Designing a nanobody against a Facklamia HTH gntR-type domain-containing protein

The target is an HTH gntR-type domain-containing protein from Facklamia: MNFTSNQPIYTQIIEQVKDRIIRGDYPPGYQLPSRRQLAQEWKVNPNTVQKAFKEMEDLAIIVTPPNRPSIVTTDQVCLRQLKNEALVHSLQALCYLVRDLDMDLETVIDQLRQKYQVNKEEIKHVTDSKPK

The starting nanobody, numbered sequentially, is: DVQLVESGGGLVQAGGSLGLSCAASGTINDLDVVGWYRQAPGKQREMVATSILGDIRFYADSAKGRFTISRDNAKNTVYLQMNSLKPEDTAVYYCNYRELGSRYSSLNYWGQGTQVTVSS

The two are predicted to dock like this:
Amino acid sequence: MNFTSNQPIYTQIIEQVKDRIIRGDYPPGYQLPSRRQLAQEWKVNPNTVQKAFKEMEDLAIIVTPPNRPSIVTTDQVCLRQLKNEALVHSLQALCYLVRDLDMDLETVIDQLRQKYQVNKEEIKHVTDSKPK
Amino acid sequence: DVQLVESGGGLVQAGGSLGLSCAASGTINDLDVVGWYRQAPGKQREMVATSILGDIRFYADSAKGRFTISRDNAKNTVYLQMNSLKPEDTAVYYCNYRELGSRYSSLNYWGQGTQVTVSS
């Protein structure tokens, strides 16, 4: 795990976990590695990992039952909000760029449609190549 | 640095209503996430309602149709209107603000909480 020096490490841990949840690498109910395992694997201070877990618990994106490992929430509303938050952030960044570059919006929309279609074709090829 | 202060909690009979307010000490951006969470004794904090872009709203299943999140940008204040209250809604309610900015941030701002108690 590579961390940047311009943001707190515990913040970067939270973002990494959120990203894995959004991508589906950490599905609902997924058991996270223990705080100790993450600290060792990602080479970070255990207290930093603890701070990250506490904040994720307070945001209800993970659940830690008494004397049990932390798991990704199964609350579908919370998961949808998390995904929508990421989408809206990306759209806002794109909108600002389009305005700053004085680009034609319809041209950008057409490029977005074409890019989405290429990604859809790549997913189709991967799915079709799975063994029978 | 943003400070959040909740108000409007109290004791109410089942079936009643309460309006919660959260005053922010600094400017809350429309692009950021604001929300209400609650924590009952012995339970982990849970999401009640969140809002992004001022008008995209998410509600816990237990709150749908009964609770409404809103905001007043001129007053830097977030609201939670709670109707048809049930004893199960008894909890400390926390205001939450998540800054999105130009890059996603995990830093959160929490208020001190306001107690809501619903008697049967």
């Amino acid at each position: 795990m590579n961390f940047t020096s311009n943001q707190p490490i515990y913040t970067q841990i939270i973002e990494q976990v959120k990203d894995r949840i959004i991508r589906g690498d950490y599905p609902p109910g997924y058991q996270l590695p223990s705080r100790r395992q993450l600290a060792q694997e990602w080479k970070v201070n255990p207290n930093t990992v603890q701070k990250a877990f506490k904040e994720m618990e307070d945001l209800a994106i993970i659940v830690t039952p008494p004397n049990r490992p932390s798991i990704v929430t199964t609350d579908q509303v919370c998961l949808r909000q998390l995904k929508n938050e990421a989408l809206v952030h990306s759209l806002q960044a794109l909108c600002y760029l389009v305005r700053d570059l004085d680009m034609d919006l319809e041209t950008v929309i057409d490029q977005l449609r074409q890019k989405y279609q290429v990604n859809k074709e790549e997913i189709k090829h991967v799915t079709d190549s799975k063994p029978k | 640095d943003v400070q959040l202060v909740e108000s409007g909690g109290g004791l109410v009979q089942a079936g009643g209503s309460l309006g919660l307010s959260c005053a922010a000490s600094g400017t809350i951006n429309d692009l950021d996430v604001v929300g209400w969470y609650r924590q009952a004794p012995g339970k982990q904090r849970e999401m009640v309602a969140t809002s992004i872009l001022g008008d995209i709203r998410f509600y816990a299943d237990s709150a749908k149709g009964r609770f409404t999140i809103s905001r007043d940008n001129a007053k830097n204040t977030v609201y939670l209107q709670m109707n048809s209250l049930k004893p199960e809604d008894t909890a400390v309610y926390y205001c939450n603000y998540r800054e999105l900015g130009s890059r996603y941030s995990s830093l959160n701002y929490w208020g001190q909480g306001t107690q809501v108690t619903v008697s049967s």

Every structure and effect described here is predicted, and none rests on a binding measurement.

What happens with T50V/R103K, in the binder's CDR2 and CDR3? The pair is predicted to be severely damaging. T50 only grazes target Q81, and R103 target H89, yet the mutant has no reliable placement on the target. Such faint contacts do not explain the loss.

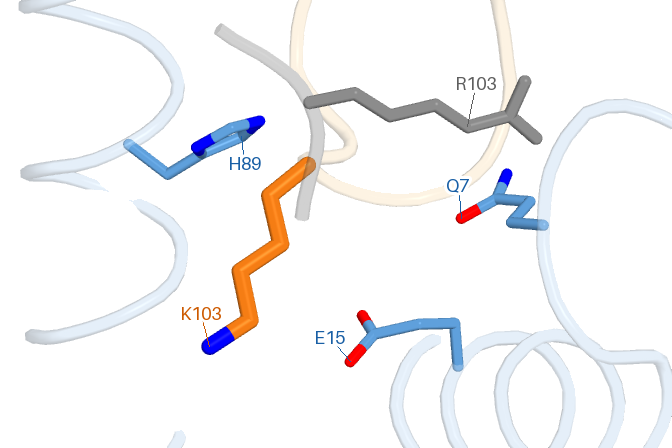
R103K with target Q7, E15 and H89; in close-ups the old side chain is gray, the new one orange and target residues blue. The close-ups each come from a single predicted structure, whose polar contacts are dashed; a bond that most other predictions lack is treated as absent in the text.

How does S102G in CDR3 fare? It is predicted to be tolerated, without gain. Serine's light touch on target H89 becomes a hydrogen bond from the glycine backbone, and the starting design stays.

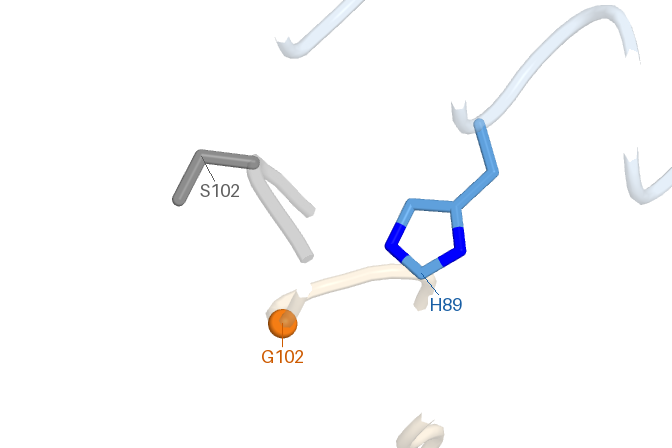
S102G with target H89, the old binder laid onto the new pose.

What does L31P do in CDR1? It is expected to hurt badly. L31 rests against target Q92, and with proline no convincing complex forms in the model. Proline shortens the side chain and restricts the backbone, either of which could spoil the loop's fit.

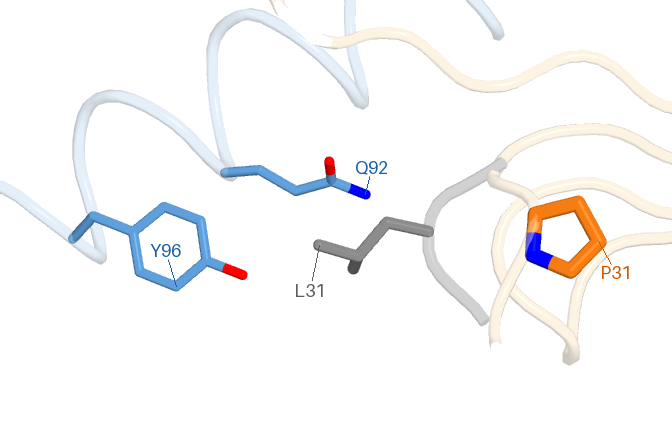
L31P laid onto the earlier pose, with target Q92 and Y96.

What about R103N/N108Y, both in CDR3? This mutant outperforms the start in silico and becomes the best design so far. N103 gives up arginine's marginal contact with target H89. Where N108 meets only target L59, Y108 lies against T11, I14, E55 and L59 and hydrogen-bonds to E15. A broad ring with a polar tip plausibly suits this partly nonpolar, partly acidic patch, though the pair does not show which replacement matters.

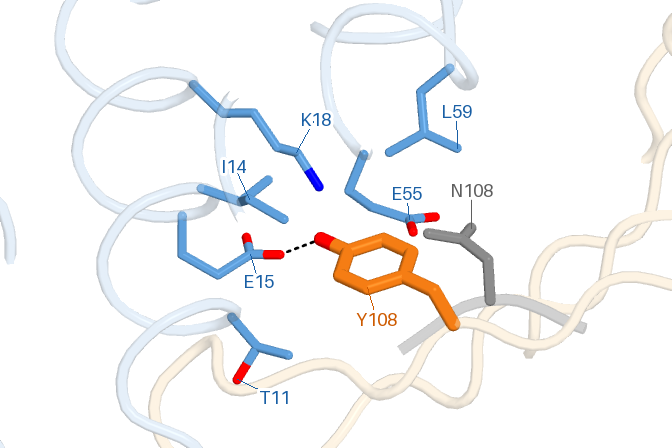
N108Y with target T11, I14, E15, K18, E55 and L59.

How does this design respond to N96L/R98N/Y104F in CDR3? The combination is predicted to be highly damaging, and its binding mode is unresolved. Beforehand, N96 skims target L59, R98 forms a salt bridge with target E85, and Y104 leans on target H89 while hydrogen-bonding to S90. Losing the charge or the hydroxyl could matter, but their effects cannot be separated.

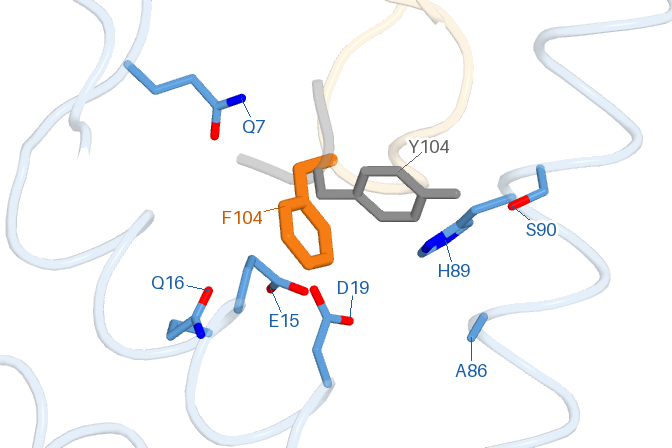
Y104F with target Q7, E15, Q16, D19, A86, H89 and S90.

What follows from L31V/R98I/S105A, across CDR1 and CDR3? A large loss is predicted, with no dependable pose. The replacements alter L31 against target Q92, S105 against target Q7, and R98 opposite target E85. Isoleucine removes a positive charge near target K18, but it cannot form the salt bridge, which is one possible cause.

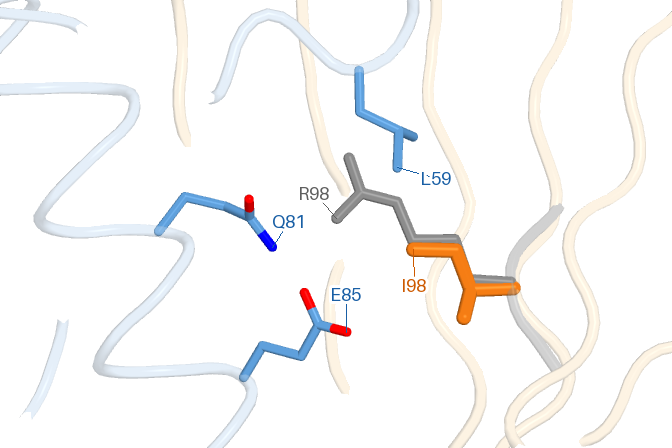
R98I laid onto the earlier pose, with target L59, Q81 and E85.

What does S102G do with N103 and Y108 in place? Again it is predicted to be tolerated, and it is not kept. Neither serine nor glycine holds a lasting contact with the target here.

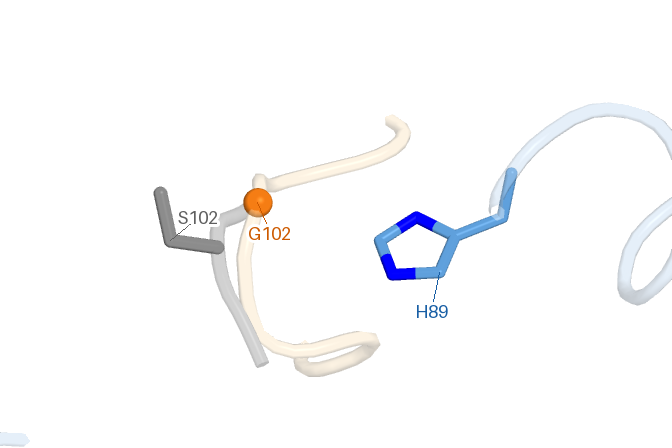
S102G with target H89.

And its CDR3 neighbor, G101I? This replacement is predicted to be advantageous and is carried forward. The backbone hydrogen bond from G101 to target H89 gives way to contact between I101 and target Q7. The backbone of binder L31 now bonds to H89, while binder I52 slips off target E85. Isoleucine may help by adding surface or by making the loop less flexible.

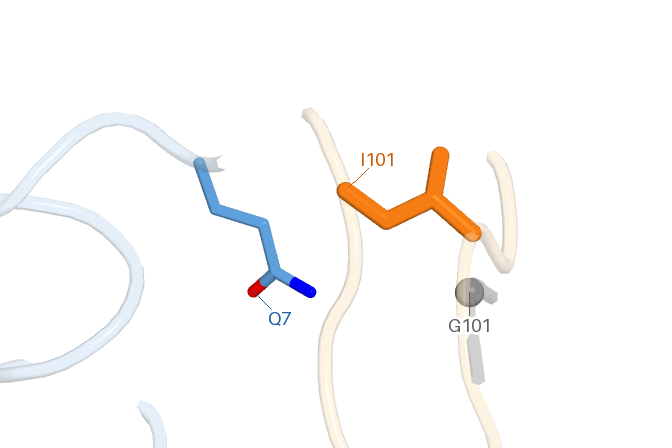
G101I with target Q7.

What is the effect of V34M/S102G, in CDR1 and CDR3? The mutant underperforms the best design so far in silico. Position 34 stays clear of the target, while the G102 backbone bonds to target H89. Binder L31 and L100 lose their contacts with H89, and I101 leaves target Q7, although binder M47 and I52 gain contacts. Glycine may let this version of the loop rearrange, but the cause is not isolated.

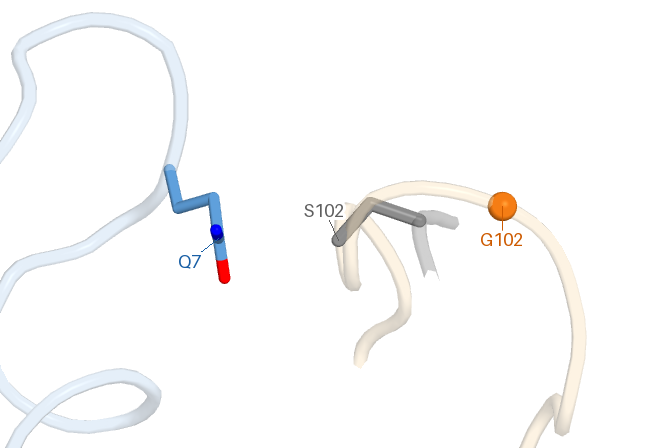
S102G with target Q7.

How does L100I in CDR3 compare? It is expected to hurt. Isoleucine keeps leucine's contact with target H89 and reaches target V88 too. Binder Y108 gains a hydrogen bond to target K18, while L31 loses its bond to H89. These contacts do not readily explain the decline; branching close to the backbone may suit the loop less well.

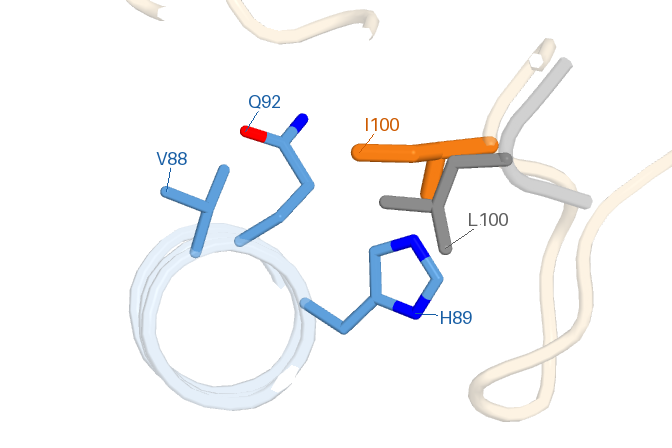
L100I with target V88, H89 and Q92.

What comes of D32Y/S102G/N103P, spanning CDR1 and CDR3? The set is predicted to be tolerated but no better, so it is left behind. Position 32 stays off the target, position 102 still grazes target Q7, and P103 only brushes target H89. New contacts from binder I52 and L100 may offset the hydrogen bonds lost from L31 to target H89 and from R98 to target Q81.

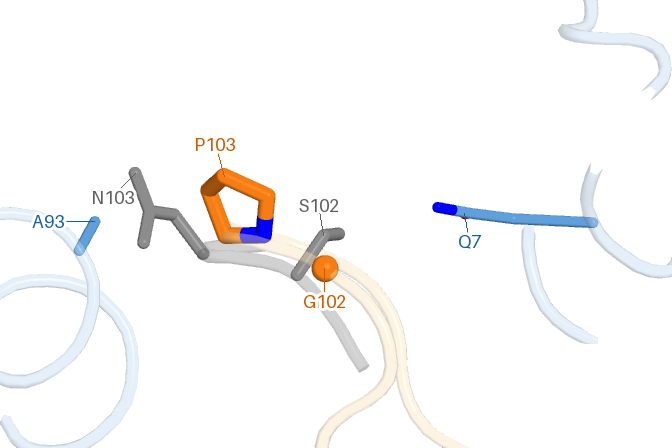
N103P and S102G with target Q7 and A93.

How about F58E/R98L/Y104R, in CDR2 and CDR3? It underperforms by a wide margin in silico and cannot be placed with confidence. F58 normally spreads over target V77, R80, Q81 and N84, and R98 bonds to target Q81 and E85, whereas Y104 hardly reaches target E15. Removing the aromatic ring and the salt bridge together probably strips away too much support.

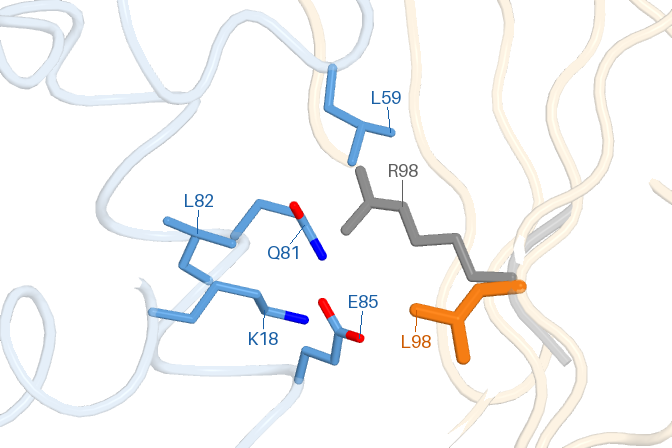
R98L laid onto the earlier pose, with target K18, L59, Q81, L82 and E85.

What does F58S/N96R/N103I do in the same loops? It is predicted to be damaging. S58 hydrogen-bonds to target Q81, R96 trades a faint touch on target L59 for a salt bridge with E85, and I103 engages target H89 and A93 more closely. However, the broad contact of F58 is gone, and binder L31 leaves target H89 and Q92. The new polar bonds apparently do not repay those losses.

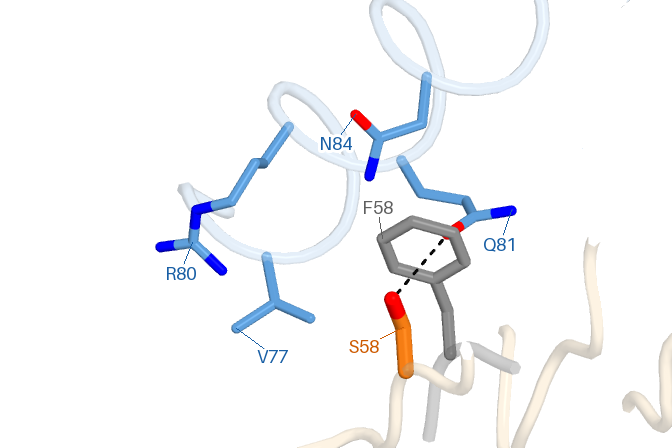
F58S with target V77, R80, Q81 and N84.

Where does F58H/Y104N stand? This pair is expected to hurt severely, and the model finds no trustworthy pose. Histidine keeps a ring but is smaller and more polar than phenylalanine, so it may cover target V77 and its neighbors poorly. Y104 makes only glancing contact with target E15, but its replacement could also contribute.

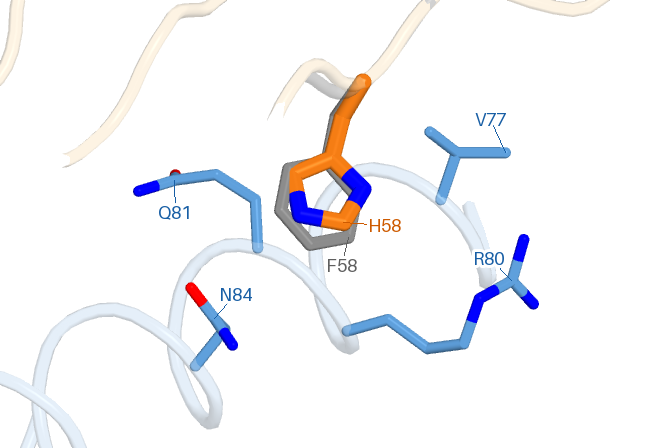
F58H laid onto the earlier pose, with target V77, R80, Q81 and N84.

What results from T50N/L100N, in CDR2 and CDR3? In silico, the mutant underperforms. N50 sits more firmly against target Q81, and N100 still meets target H89. Binder S105 gains contacts with target Q7 and T11, while L31 loses its bond to H89. The contacts give no clear cause, though asparagine may be a poor substitute for leucine's nonpolar shape.

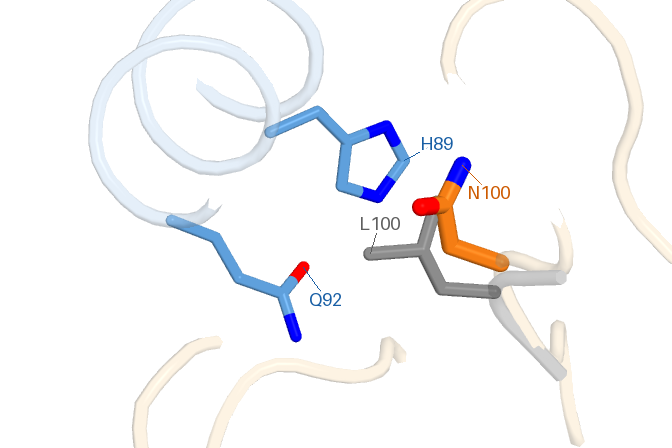
L100N with target H89 and Q92.

What does Y108Q do in CDR3? It is predicted to be very damaging. Glutamine retains target L59 but loses T11, I14, E55 and the hydrogen bond to E15. Nearby, binder L107 leaves target P8, and W110 loses its hydrogen bond to target E55. This single replacement shows the tyrosine's importance in the model, probably because a flexible amide cannot match the ring's area and reach.

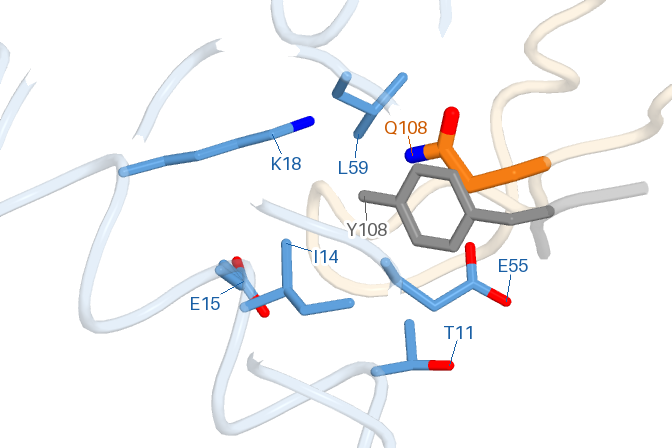
Y108Q with target T11, I14, E15, K18, E55 and L59.

How does V34M/L53N/N103P fare, with a replacement in each CDR? It is expected to help and becomes the best design so far. M34 makes no lasting target contact, N53 gives up leucine's contact with target V88, and P103 settles against target H89, which N103 only brushes. Binder M47 gains target C78, and I52 gains target N84 and E85. Meanwhile, L31 loses its bond to H89, L100 its packing there, and R98 its bond to target Q81. M34 and P103 each appear in earlier mutants that bring no gain, so the benefit may come from N53 or from the combination.

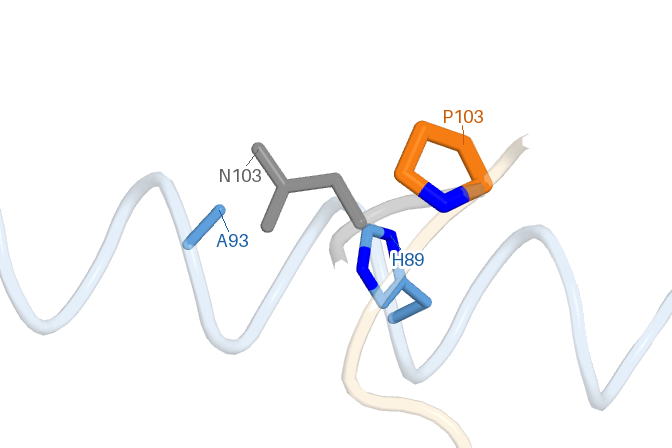
N103P with target H89 and A93.

What does D32Y in CDR1 do on its own? It is predicted to be tolerated, with no real change, and is not adopted. Neither aspartate nor tyrosine keeps a contact with the target.

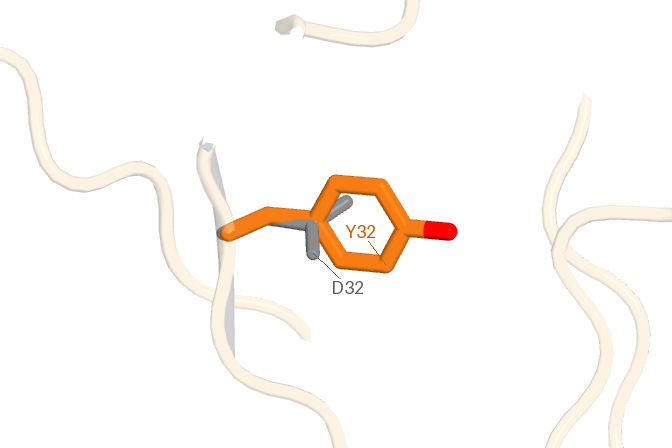
D32Y, with no target residue close enough to be drawn.

The best design overall carries V34M/L53N/G101I/R103P/N108Y, has a confidently predicted interface and far outperforms the start in silico: DVQLVESGGGLVQAGGSLGLSCAASGTINDLDVMGWYRQAPGKQREMVATSINGDIRFYADSAKGRFTISRDNAKNTVYLQMNSLKPEDTAVYYCNYRELISPYSSLYYWGQGTQVTVSS

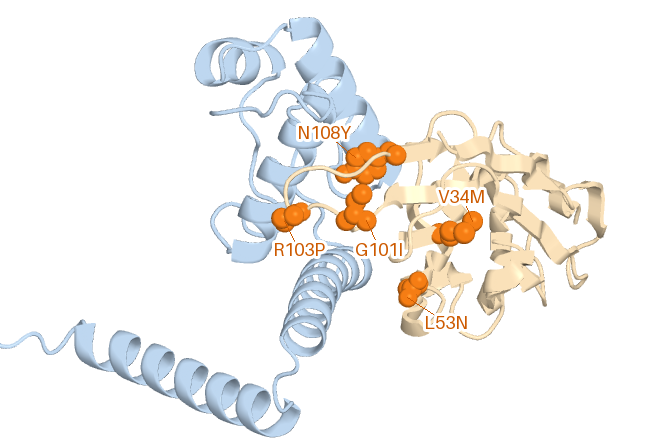
The final complex, with the target pale blue, the binder pale orange and side chains that differ from the start as orange spheres.

The predictions most clearly favor tyrosine at binder position 108, covering target T11, I14, E55 and L59 and bonding to E15. They also favor keeping aromatic F58 over target V77, R80, Q81 and N84, and positive R98 opposite target E85, though that evidence comes from combined replacements. Isoleucine at 101 is predicted to help, although its contact with target Q7 does not persist in the final design. Leucine is preferred at 100, and proline at 103 fits against target H89.

Unchanged binder residues supply much of the remaining modelled interface. Aromatic Y37 and W110 meet target L59, Q44 bonds to the target backbone, R45 pairs with target D58, and nonpolar V33, M47 and I52 line the target helix from V77 to V88. The predictions argue against proline at binder position 31, isoleucine at 100 and glutamine at 108, and against combinations that remove F58 or R98, while S102G and D32Y alone offer no expected gain.